# Meeting an acidic helix and a greasy pocket: nanobody mutations against a RelE toxin

The target is an addiction module toxin, RelE, from an unclassified member of the Elusimicrobiota. The binder is a nanobody, which grips mostly through three loops: CDR1, CDR2 and CDR3. Every structure and outcome here is a computer prediction; nobody has measured binding in the lab.

The site poses two problems side by side. One part is helical and crowded with acids, Glu41, Asp45, Asp48 and Asp49, with the basic Arg52 close by. The other is greasier, with Ile12, Trp22, Val30 and Phe33, though Asp9 and Asp34 sit at its edge. A binder has to satisfy charge in one place and bury grease in the other, without mixing them up.

Residues are numbered sequentially along each chain as shown.

Target sequence: MPAQLKYEDILIHAGHYFAAEWYFTAEGRVPAFDYYSVLSELDQDRFDDLIRYFCDAKPGTLMPKTFYRIEDPVHKIYALKPRDERFFTFTTLDAKIIVTNAYHKHSQQMTKADMECLETAARCKRDYLRRAKDGTYYEKR

Starting nanobody: QVQLVESGGGLVQAEGSLRLSCLVSGDVFTIFRMGWYRQAPGKQREFVARIYGIGRTNYADSVRGRFTISKDNSKKTLYLQMGSLQPEDTAVYYCRLWADRTYWGQGTQVTVSS

This is the structural model for those sequences.
Amino acid sequence: MPAQLKYEDILIHAGHYFAAEWYFTAEGRVPAFDYYSVLSELDQDRFDDLIRYFCDAKPGTLMPKTFYRIEDPVHKIYALKPRDERFFTFTTLDAKIIVTNAYHKHSQQMTKADMECLETAARCKRDYLRRAKDGTYYEKR
Amino acid sequence: QVQLVESGGGLVQAEGSLRLSCLVSGDVFTIFRMGWYRQAPGKQREFVARIYGIGRTNYADSVRGRFTISKDNSKKTLYLQMGSLQPEDTAVYYCRLWADRTYWGQGTQVTVSS
């Protein structure tokens, strides 16, 4: 974990069933938070509501596809969907939801740039899993 | 119930300093953001500073470089260190908390004399 980050800094919400976290790069960049930080307060509030809903619902509770939907079935990337924003996520075996990056949906069809954001989410997931497995993602005890 | 209690306001001479505190009391499961707003007589309430759970901050242009927002999670307290105070900073300062809903404090008066 980069020296300027602590776990309490990347933790979004420790819910009843899941903990939500911002993904961060080895260099200490936090892409999804950077996107979130320039959203309107209304869209930030909607994202917060979706995080709470996801993390506090019993496992197996279905979220409406208008709020939470699979976007890459191969890499198991899902999107949280506050209004016209799409926050890419994946879940872990230890009951975390990791928020990787986001984009603004302009139309029903994804543009090339939108697809690149989805590919970026898959890369972020691979980096997370590698660094978590190597013991280099989270702070050492 | 959740309550926000501001303190640290008062009368100060221009170029002086004050430190505001906001104590969060009650059970709050998650705090997404905390911030300070201010309202001068006859004016709309305006944004001053905000801090996120990740520790990153935003400031209004009028206070950037003079004010510093910080938090102490163990004390459930938000701070605003105000330096180089000017008469234009005279206002009621409000603490704001984004959690399960938005909470506001009652406000604390800051008066900067020329």
């Amino acid at each position: 974990m980069p020296a300027q980050l602590k776990y309490e800094d990347i933790l979004i919400h420790a819910g009843h069933y899941f903990a939500a976290e911002w993904y961060f790069t080895a260099e200490g960049r936090v892409p999804a938070f950077d996107y979130y930080s320039v959203l309107s307060e209304l869209d930030q509030d909607r994202f917060d509501d979706l995080i709470r809903y996801f993390c506090d619902a019993k496992p197996g509770t279905l979220m409406p596809k208008t709020f939470y939907r699979i976007e890459d079935p191969v890499h198991k990337i899902y999107a949280l969907k506050p209004r016209d924003e799409r926050f890419f996520t994946f879940t872990t075996l230890d009951a975390k939801i990791i928020v990787t990056n986001a984009y603004h949906k302009h139309s029903q069809q994804m543009t090339k740039a939108d697809m690149e954001c989805l590919e970026t989410a898959a890369r972020c997931k691979r980096d997370y899993l590698r660094r978590a497995k190597d013991g280099t993602y989270y702070e050492k005890r | 119930q959740v309550q926000l209690v501001e303190s640290g306001g008062g009368l100060v001479q221009a170029e002086g300093s004050l430190r505001l505190s906001c104590l969060v009391s009650g059970d709050v499961f998650t705090i997404f953001r905390m911030g300070w707003y201010r309202q001068a007589p006859g004016k709309q309430r305006e944004f001053v500073a905000r801090i996120y759970g990740i520790g990153r901050t935003n400031y209004a242009d009028s206070v950037r470089g003079r004010f510093t927002i910080s938090k102490d999670n163990s004390k459930k307290t938000l701070y605003l260190q105000m330096g180089s105070l000017q008469p234009e900073d005279t206002a009621v300062y409000y603490c704001r908390l984004w959690a399960d809903r938005t909470y506001w404090g009652q406000g604390t008066q800051v008066t900067v004399s020329s």

In the starting model, the binder's Arg33, Arg50 and Arg96 pair with the acidic helix, and its Arg56 pairs with the target's Asp34. Tyr52 and Ile54 cover Phe33, while Phe29 and Phe32 lie near Ile12 and His13. Each mutant below changes one residue of the incumbent, the best design so far.

## F29S

Is the F29S variant going to bind the target worse?

Result: Yes, worse, by prediction. The incumbent stays. Phe29, in CDR1, rests against the target's His13, Ala14 and Gly15. Ser29 makes no lasting contact. Serine is small and polar, so it probably cannot replace the buried aromatic surface. New contacts from the binder's Phe32 to Ile51 and Tyr52 to Ser37 don't appear to compensate.

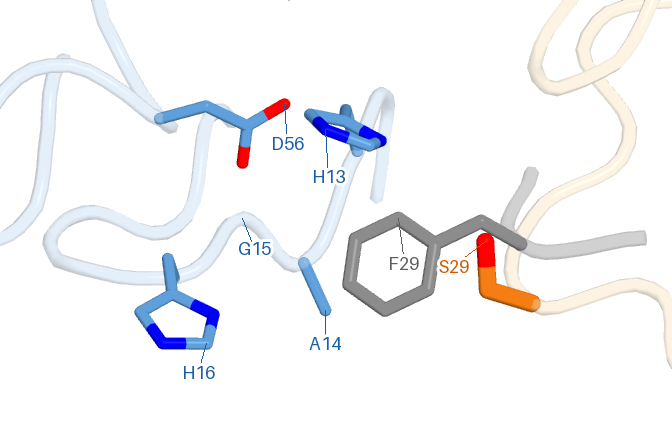
Close-up of F29S, with the old side chain in gray, the new one in orange and target residues, including His13, Ala14 and Gly15, in blue. Throughout, dashed lines are the polar contacts of just the one model drawn; the text goes by what most predictions agree on, which may be fewer bonds.

## R56Y

Is binding to the target preserved in the R56Y variant?

Result: No, it's predicted to be greatly reduced, and Arg56 stays. This CDR2 arginine lies over the target's Phe33 and forms a salt bridge with Asp34. Tyr56 still covers Phe33 and adds Ser37, but it has no positive charge for Asp34. That missing charge is the likeliest reason for the drop, even though contacts appear elsewhere, such as the binder's Asn73 against Glu8.

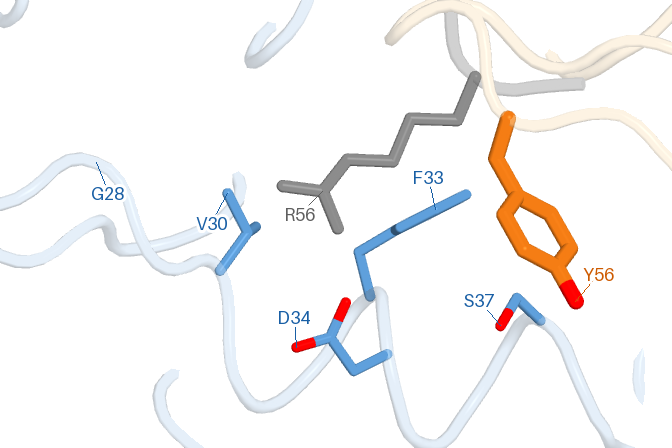
Close-up of R56Y, with target residues including Phe33, Asp34 and Ser37.

## R56N

I'm worried R56N might wreck binding. Should I be?

Result: Yes, binding is predicted to worsen sharply. The incumbent keeps Arg56. Asn56 still touches the target's Phe33, but the salt bridge to Asp34 is gone. Asparagine is polar yet uncharged, so polarity alone seems a poor substitute for arginine's positive charge here.

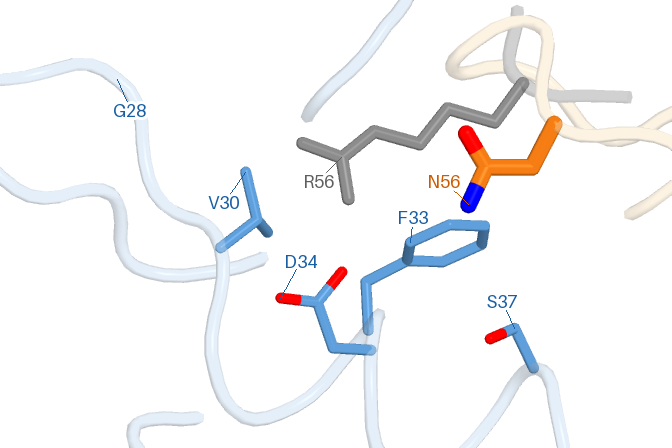
Close-up of R56N, with target residues including Val30, Phe33 and Asp34.

## F29L

Is the F29L variant going to bind the target worse?

Result: Yes, worse, according to the model, so Phe29 remains. Leucine is greasy, like phenylalanine, yet Leu29 holds none of the old contacts with the target's His13, Ala14 and Gly15. The binder's Thr30 picks up a hydrogen bond to the backbone of Ala14. Leucine is smaller and lacks the flat aromatic ring, which may be why grease alone doesn't suffice.

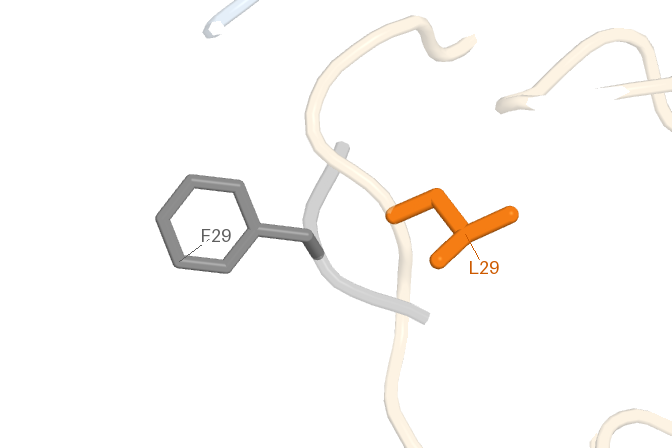
Close-up of F29L, with the old binder laid onto the new pose; no target residue is close enough to be drawn.

## D100W

Is binding to the target preserved in the D100W variant?

Result: No, the predicted loss is large, and the incumbent is unchanged. Asp100 sits in CDR3, just within reach of the target's Arg52. With Trp100 the model doesn't settle on a reliable placement, so there are no new contacts to explain the result. One plausible factor is the swap of a small acid, suited to a basic neighbor, for a bulky uncharged ring.

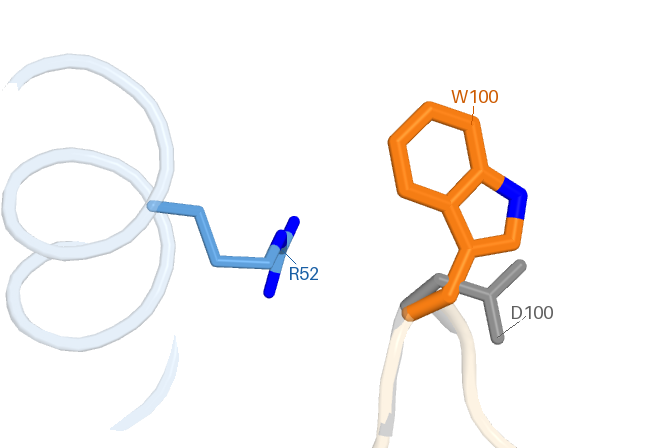
Close-up of D100W, with the variant laid onto the earlier design's pose and the target's Arg52 drawn.

## I54E

I'm worried I54E might wreck binding. Should I be?

Result: Yes, a severe loss is predicted, and Ile54 is kept. In CDR2, Ile54 nestles against the target's Asp9, Val30 and Phe33. The model offers no trustworthy placement for the Glu54 mutant, so its contacts can't be read. Still, a negative charge is a poor match for greasy Val30 and Phe33, and Asp9 would be expected to repel it.

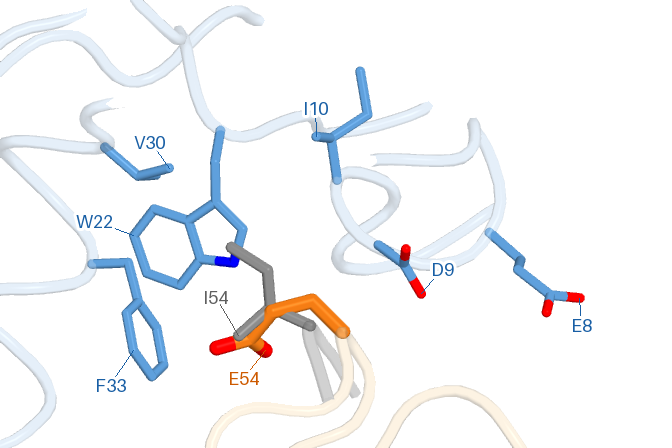
Close-up of I54E, with the variant laid onto the earlier design's pose and target residues including Asp9, Trp22, Val30 and Phe33.

## F32H

Is the F32H variant going to bind the target worse?

Result: No, better, in the model's view. The mutation is carried forward, and the F32H design becomes the incumbent. Phe32, in CDR1, touches the target's Ile12, His13, Asp48 and Arg52. His32 keeps Ile12, moves onto Trp22 and Tyr36, and adds hydrogen bonds to Tyr36 and Asp48. Histidine is both aromatic and polar, which likely suits a spot where grease meets acid. The binder's Thr30 gives up its hydrogen bond to His13 but gains contact with Leu11.

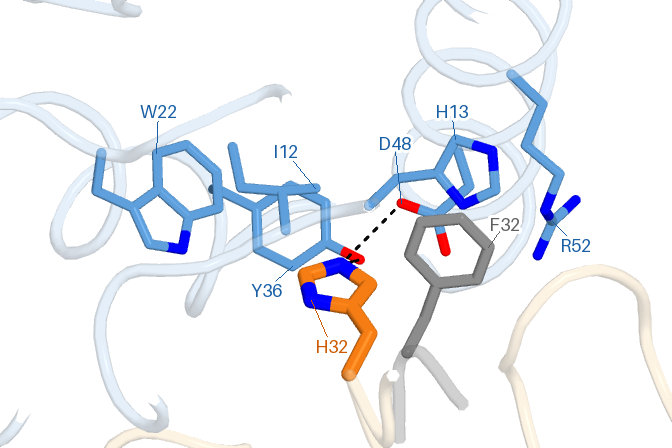
Close-up of F32H, with target residues including Ile12, Trp22, Tyr36 and Asp48.

## R101D

Is binding to the target preserved in the R101D variant?

Result: Yes, essentially preserved, as far as the model can tell. With no clear gain, the incumbent keeps Arg101. This CDR3 residue only grazes the target's Arg52, and Asp101 does the same. Even a full reversal of charge changes little, probably because the side chain has so little contact with the target.

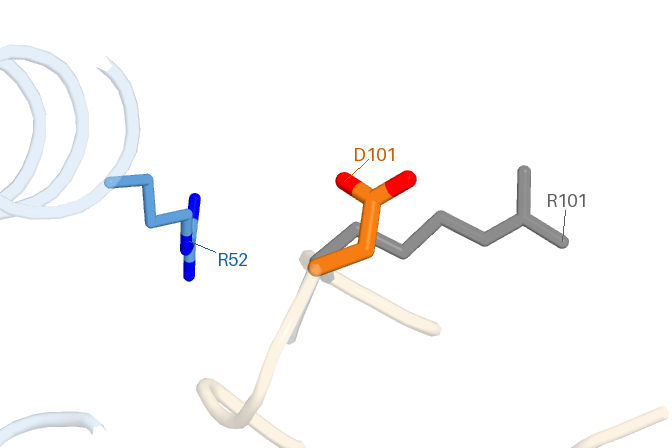
Close-up of R101D, with the target's Arg52 drawn.

## R96F

I'm worried R96F might wreck binding. Should I be?

Result: Yes, binding is predicted to worsen greatly, and Arg96 stays. In the incumbent, this CDR3 arginine forms salt bridges with the target's Glu41 and Asp45. Phe96 finds no stable partner, and the binder's Arg33 loses its packing against Gln44. An uncharged ring can't answer two acids, which probably accounts for much of the damage.

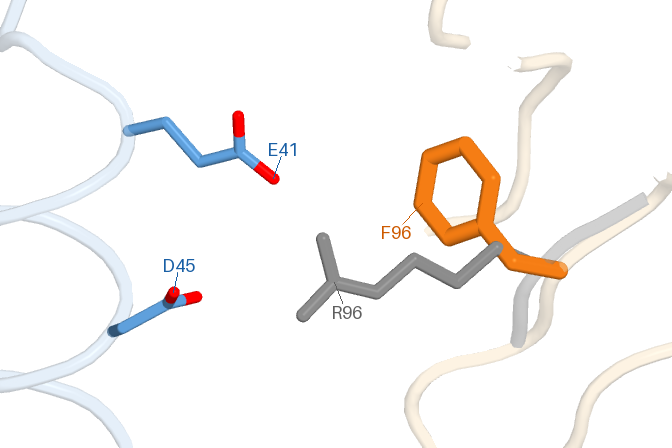
Close-up of R96F, with the target's Glu41 and Asp45 drawn.

## A99D

Is the A99D variant going to bind the target worse?

Result: Yes, worse, by the model's estimate, so Ala99 is retained. Residue 99, in CDR3, uses its backbone to hydrogen-bond the target's Arg52, and that bond survives in the mutant. The binder's Ile54 even gains contact with Trp22. The listed contacts therefore don't explain the loss; an added negative charge near an acid-rich surface is a possible cause.

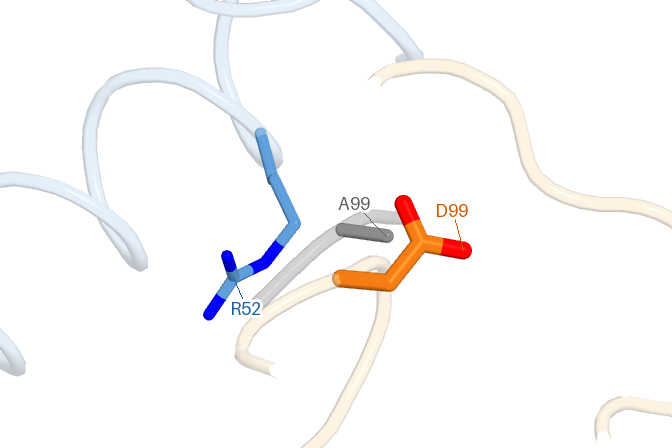
Close-up of A99D, with the target's Arg52 drawn.

## W98R

Is binding to the target preserved in the W98R variant?

Result: Preserved and improved, the model suggests. W98R joins F32H in the new incumbent. Trp98, in CDR3, makes a hydrogen bond to the target's Asp45. Arg98 instead lies against Asp45 and forms a salt bridge with Asp49. A positive charge fits this acidic stretch, and that probably outweighs the drawback of sitting near the like-charged Arg52.

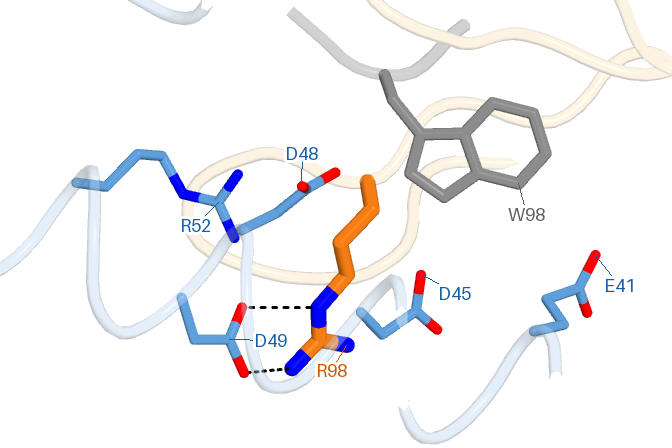
Close-up of W98R, with target residues including Asp45, Asp49 and Arg52.

## R96V

I'm worried R96V might wreck binding. Should I be?

Result: Yes, a large loss is expected, and the incumbent holds on to Arg96. That arginine packs against the target's Glu41 and bridges to both Glu41 and Asp45. Val96 makes no lasting contact. The binder's Arg98 now pairs with Asp45, but this doesn't rescue the mutant. As with phenylalanine here, the likely problem is an uncharged side chain facing acids.

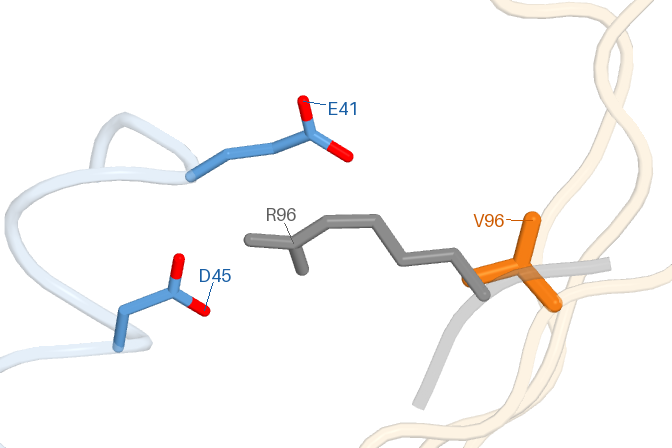
Close-up of R96V, with the target's Glu41 and Asp45 drawn.

## A99V

Is the A99V variant going to bind the target worse?

Result: No, about equally well, on the model's reckoning. Without a clear improvement, Ala99 stays. Val99 keeps the backbone hydrogen bond to the target's Arg52, while the binder's Phe29 loses contact with Ala14. Valine is only modestly larger than alanine and brings no charge, which may be why it is tolerated where aspartate is not.

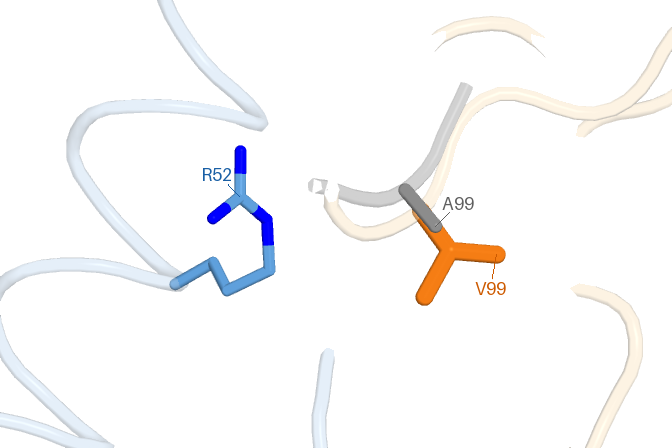
Close-up of A99V, with the target's Arg52 drawn.

## Y52M

Is binding to the target preserved in the Y52M variant?

Result: No, it's predicted to be much reduced, and Tyr52 stays. This CDR2 tyrosine covers the target's Phe33, Tyr36, Ser37 and Gln44, and hydrogen-bonds Gln44. Met52 keeps only Phe33 and Ser37. Methionine is greasy but lacks tyrosine's ring and hydroxyl, so it likely can't serve both kinds of neighbor. The binder's His32 also loses Trp22 and its hydrogen bond to Asp48, which may add to the cost.

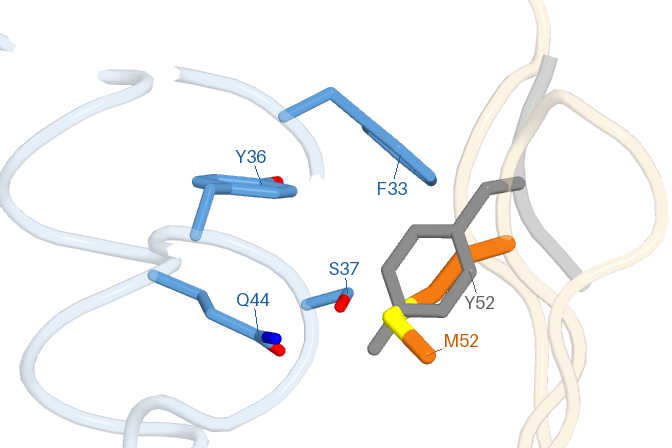
Close-up of Y52M, with the target's Phe33, Tyr36, Ser37 and Gln44 drawn.

## R98F

I'm worried R98F might wreck binding. Should I be?

Result: Yes, binding is predicted to worsen, so Arg98 remains. Phe98 only skims the target's Glu41, Asp45 and Asp48, and the salt bridge to Asp49 disappears. The binder's Arg96 also loses its packing on Glu41. An aromatic ring offers these acids no positive charge, the probable reason it falls short.

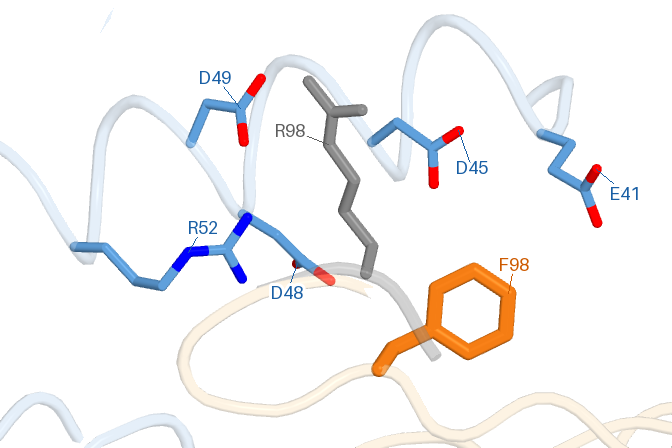
Close-up of R98F, with target residues including Glu41, Asp45, Asp48 and Asp49.

## D100I

Is the D100I variant going to bind the target worse?

Result: Yes, worse, the model predicts, and Asp100 is kept. Both Asp100 and Ile100 make only slight contact with the target's Arg52, and the binder's Phe29 even regains His13. The contacts don't account for the loss. Removing a negative charge close to a basic residue may contribute, as it may have with tryptophan.

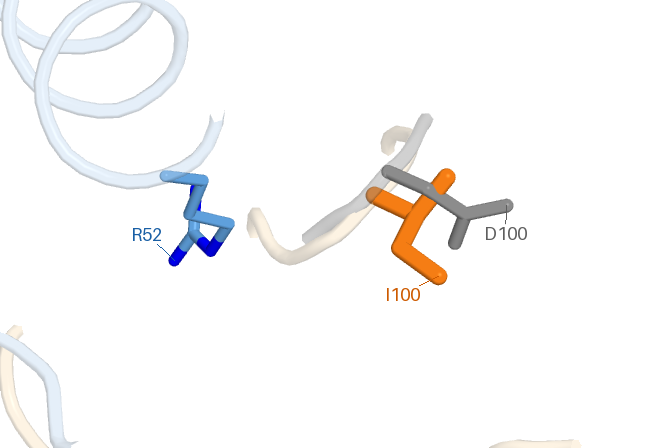
Close-up of D100I, with the target's Arg52 drawn.

## R98K

Is binding to the target preserved in the R98K variant?

Result: Yes, essentially preserved, if the model is right. It offers no clear gain, so Arg98 stays. Lys98 still lies against the target's Asp45 and keeps the salt bridge to Asp49. Lysine carries the same positive charge as arginine, and that shared charge is probably what matters here.

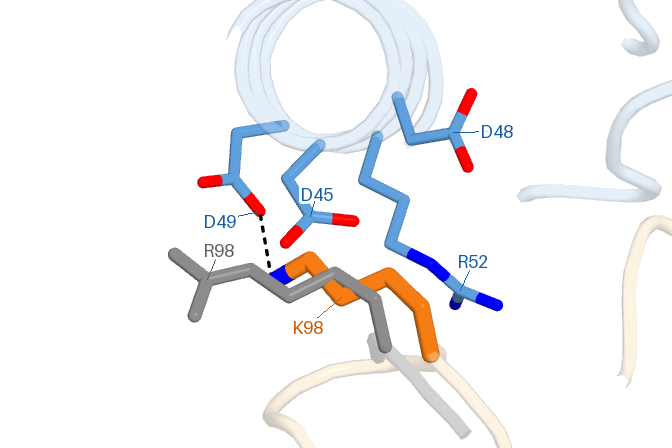
Close-up of R98K, with target residues including Asp45, Asp49 and Arg52.

## The final design

The best design is the starting nanobody with two mutations, F32H and W98R. Its binding is predicted to be far better than the starting design's, and the model is confident about the interface.

Final nanobody: QVQLVESGGGLVQAEGSLRLSCLVSGDVFTIHRMGWYRQAPGKQREFVARIYGIGRTNYADSVRGRFTISKDNSKKTLYLQMGSLQPEDTAVYYCRLRADRTYWGQGTQVTVSS

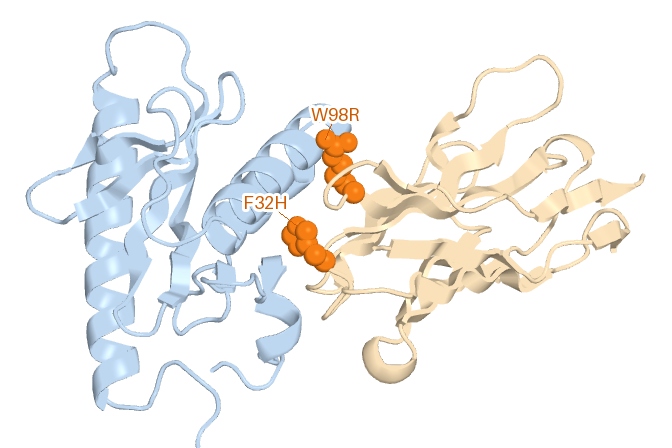
The whole final complex, with the target in pale blue, the binder in pale orange and the side chains that differ from the start as orange spheres.

## What this target wants from a binder

The predictions favor positive charge against the acidic helix. Position 96 wants arginine facing Glu41 and Asp45; phenylalanine and valine both fail badly, and lysine is untried. Position 98 accepts arginine or lysine near Asp45 and Asp49, but not phenylalanine. Position 56 favors arginine, which pairs with Asp34 while covering Phe33; neither tyrosine nor asparagine holds up.

The greasier side favors aromatic residues, some with a polar edge. Tyr52 spans Phe33 and Gln44 better than methionine does, and His32 bridges Trp22, Tyr36 and Asp48. Phe29 outperforms both serine and leucine. Ile54 suits the pocket near Val30 and Phe33, where glutamate looks like a poor choice.

Around Arg52, the advice is less certain. Keep Asp100, since both uncharged replacements lose ground, though the contacts don't show why. Keep position 99 small and uncharged: alanine and valine do about equally well, aspartate worse. Position 101 seems to matter little, at least for the one swap tried. Above all, avoid leaving the target's acids without a positive partner, and avoid placing a new negative charge in the greasy pocket.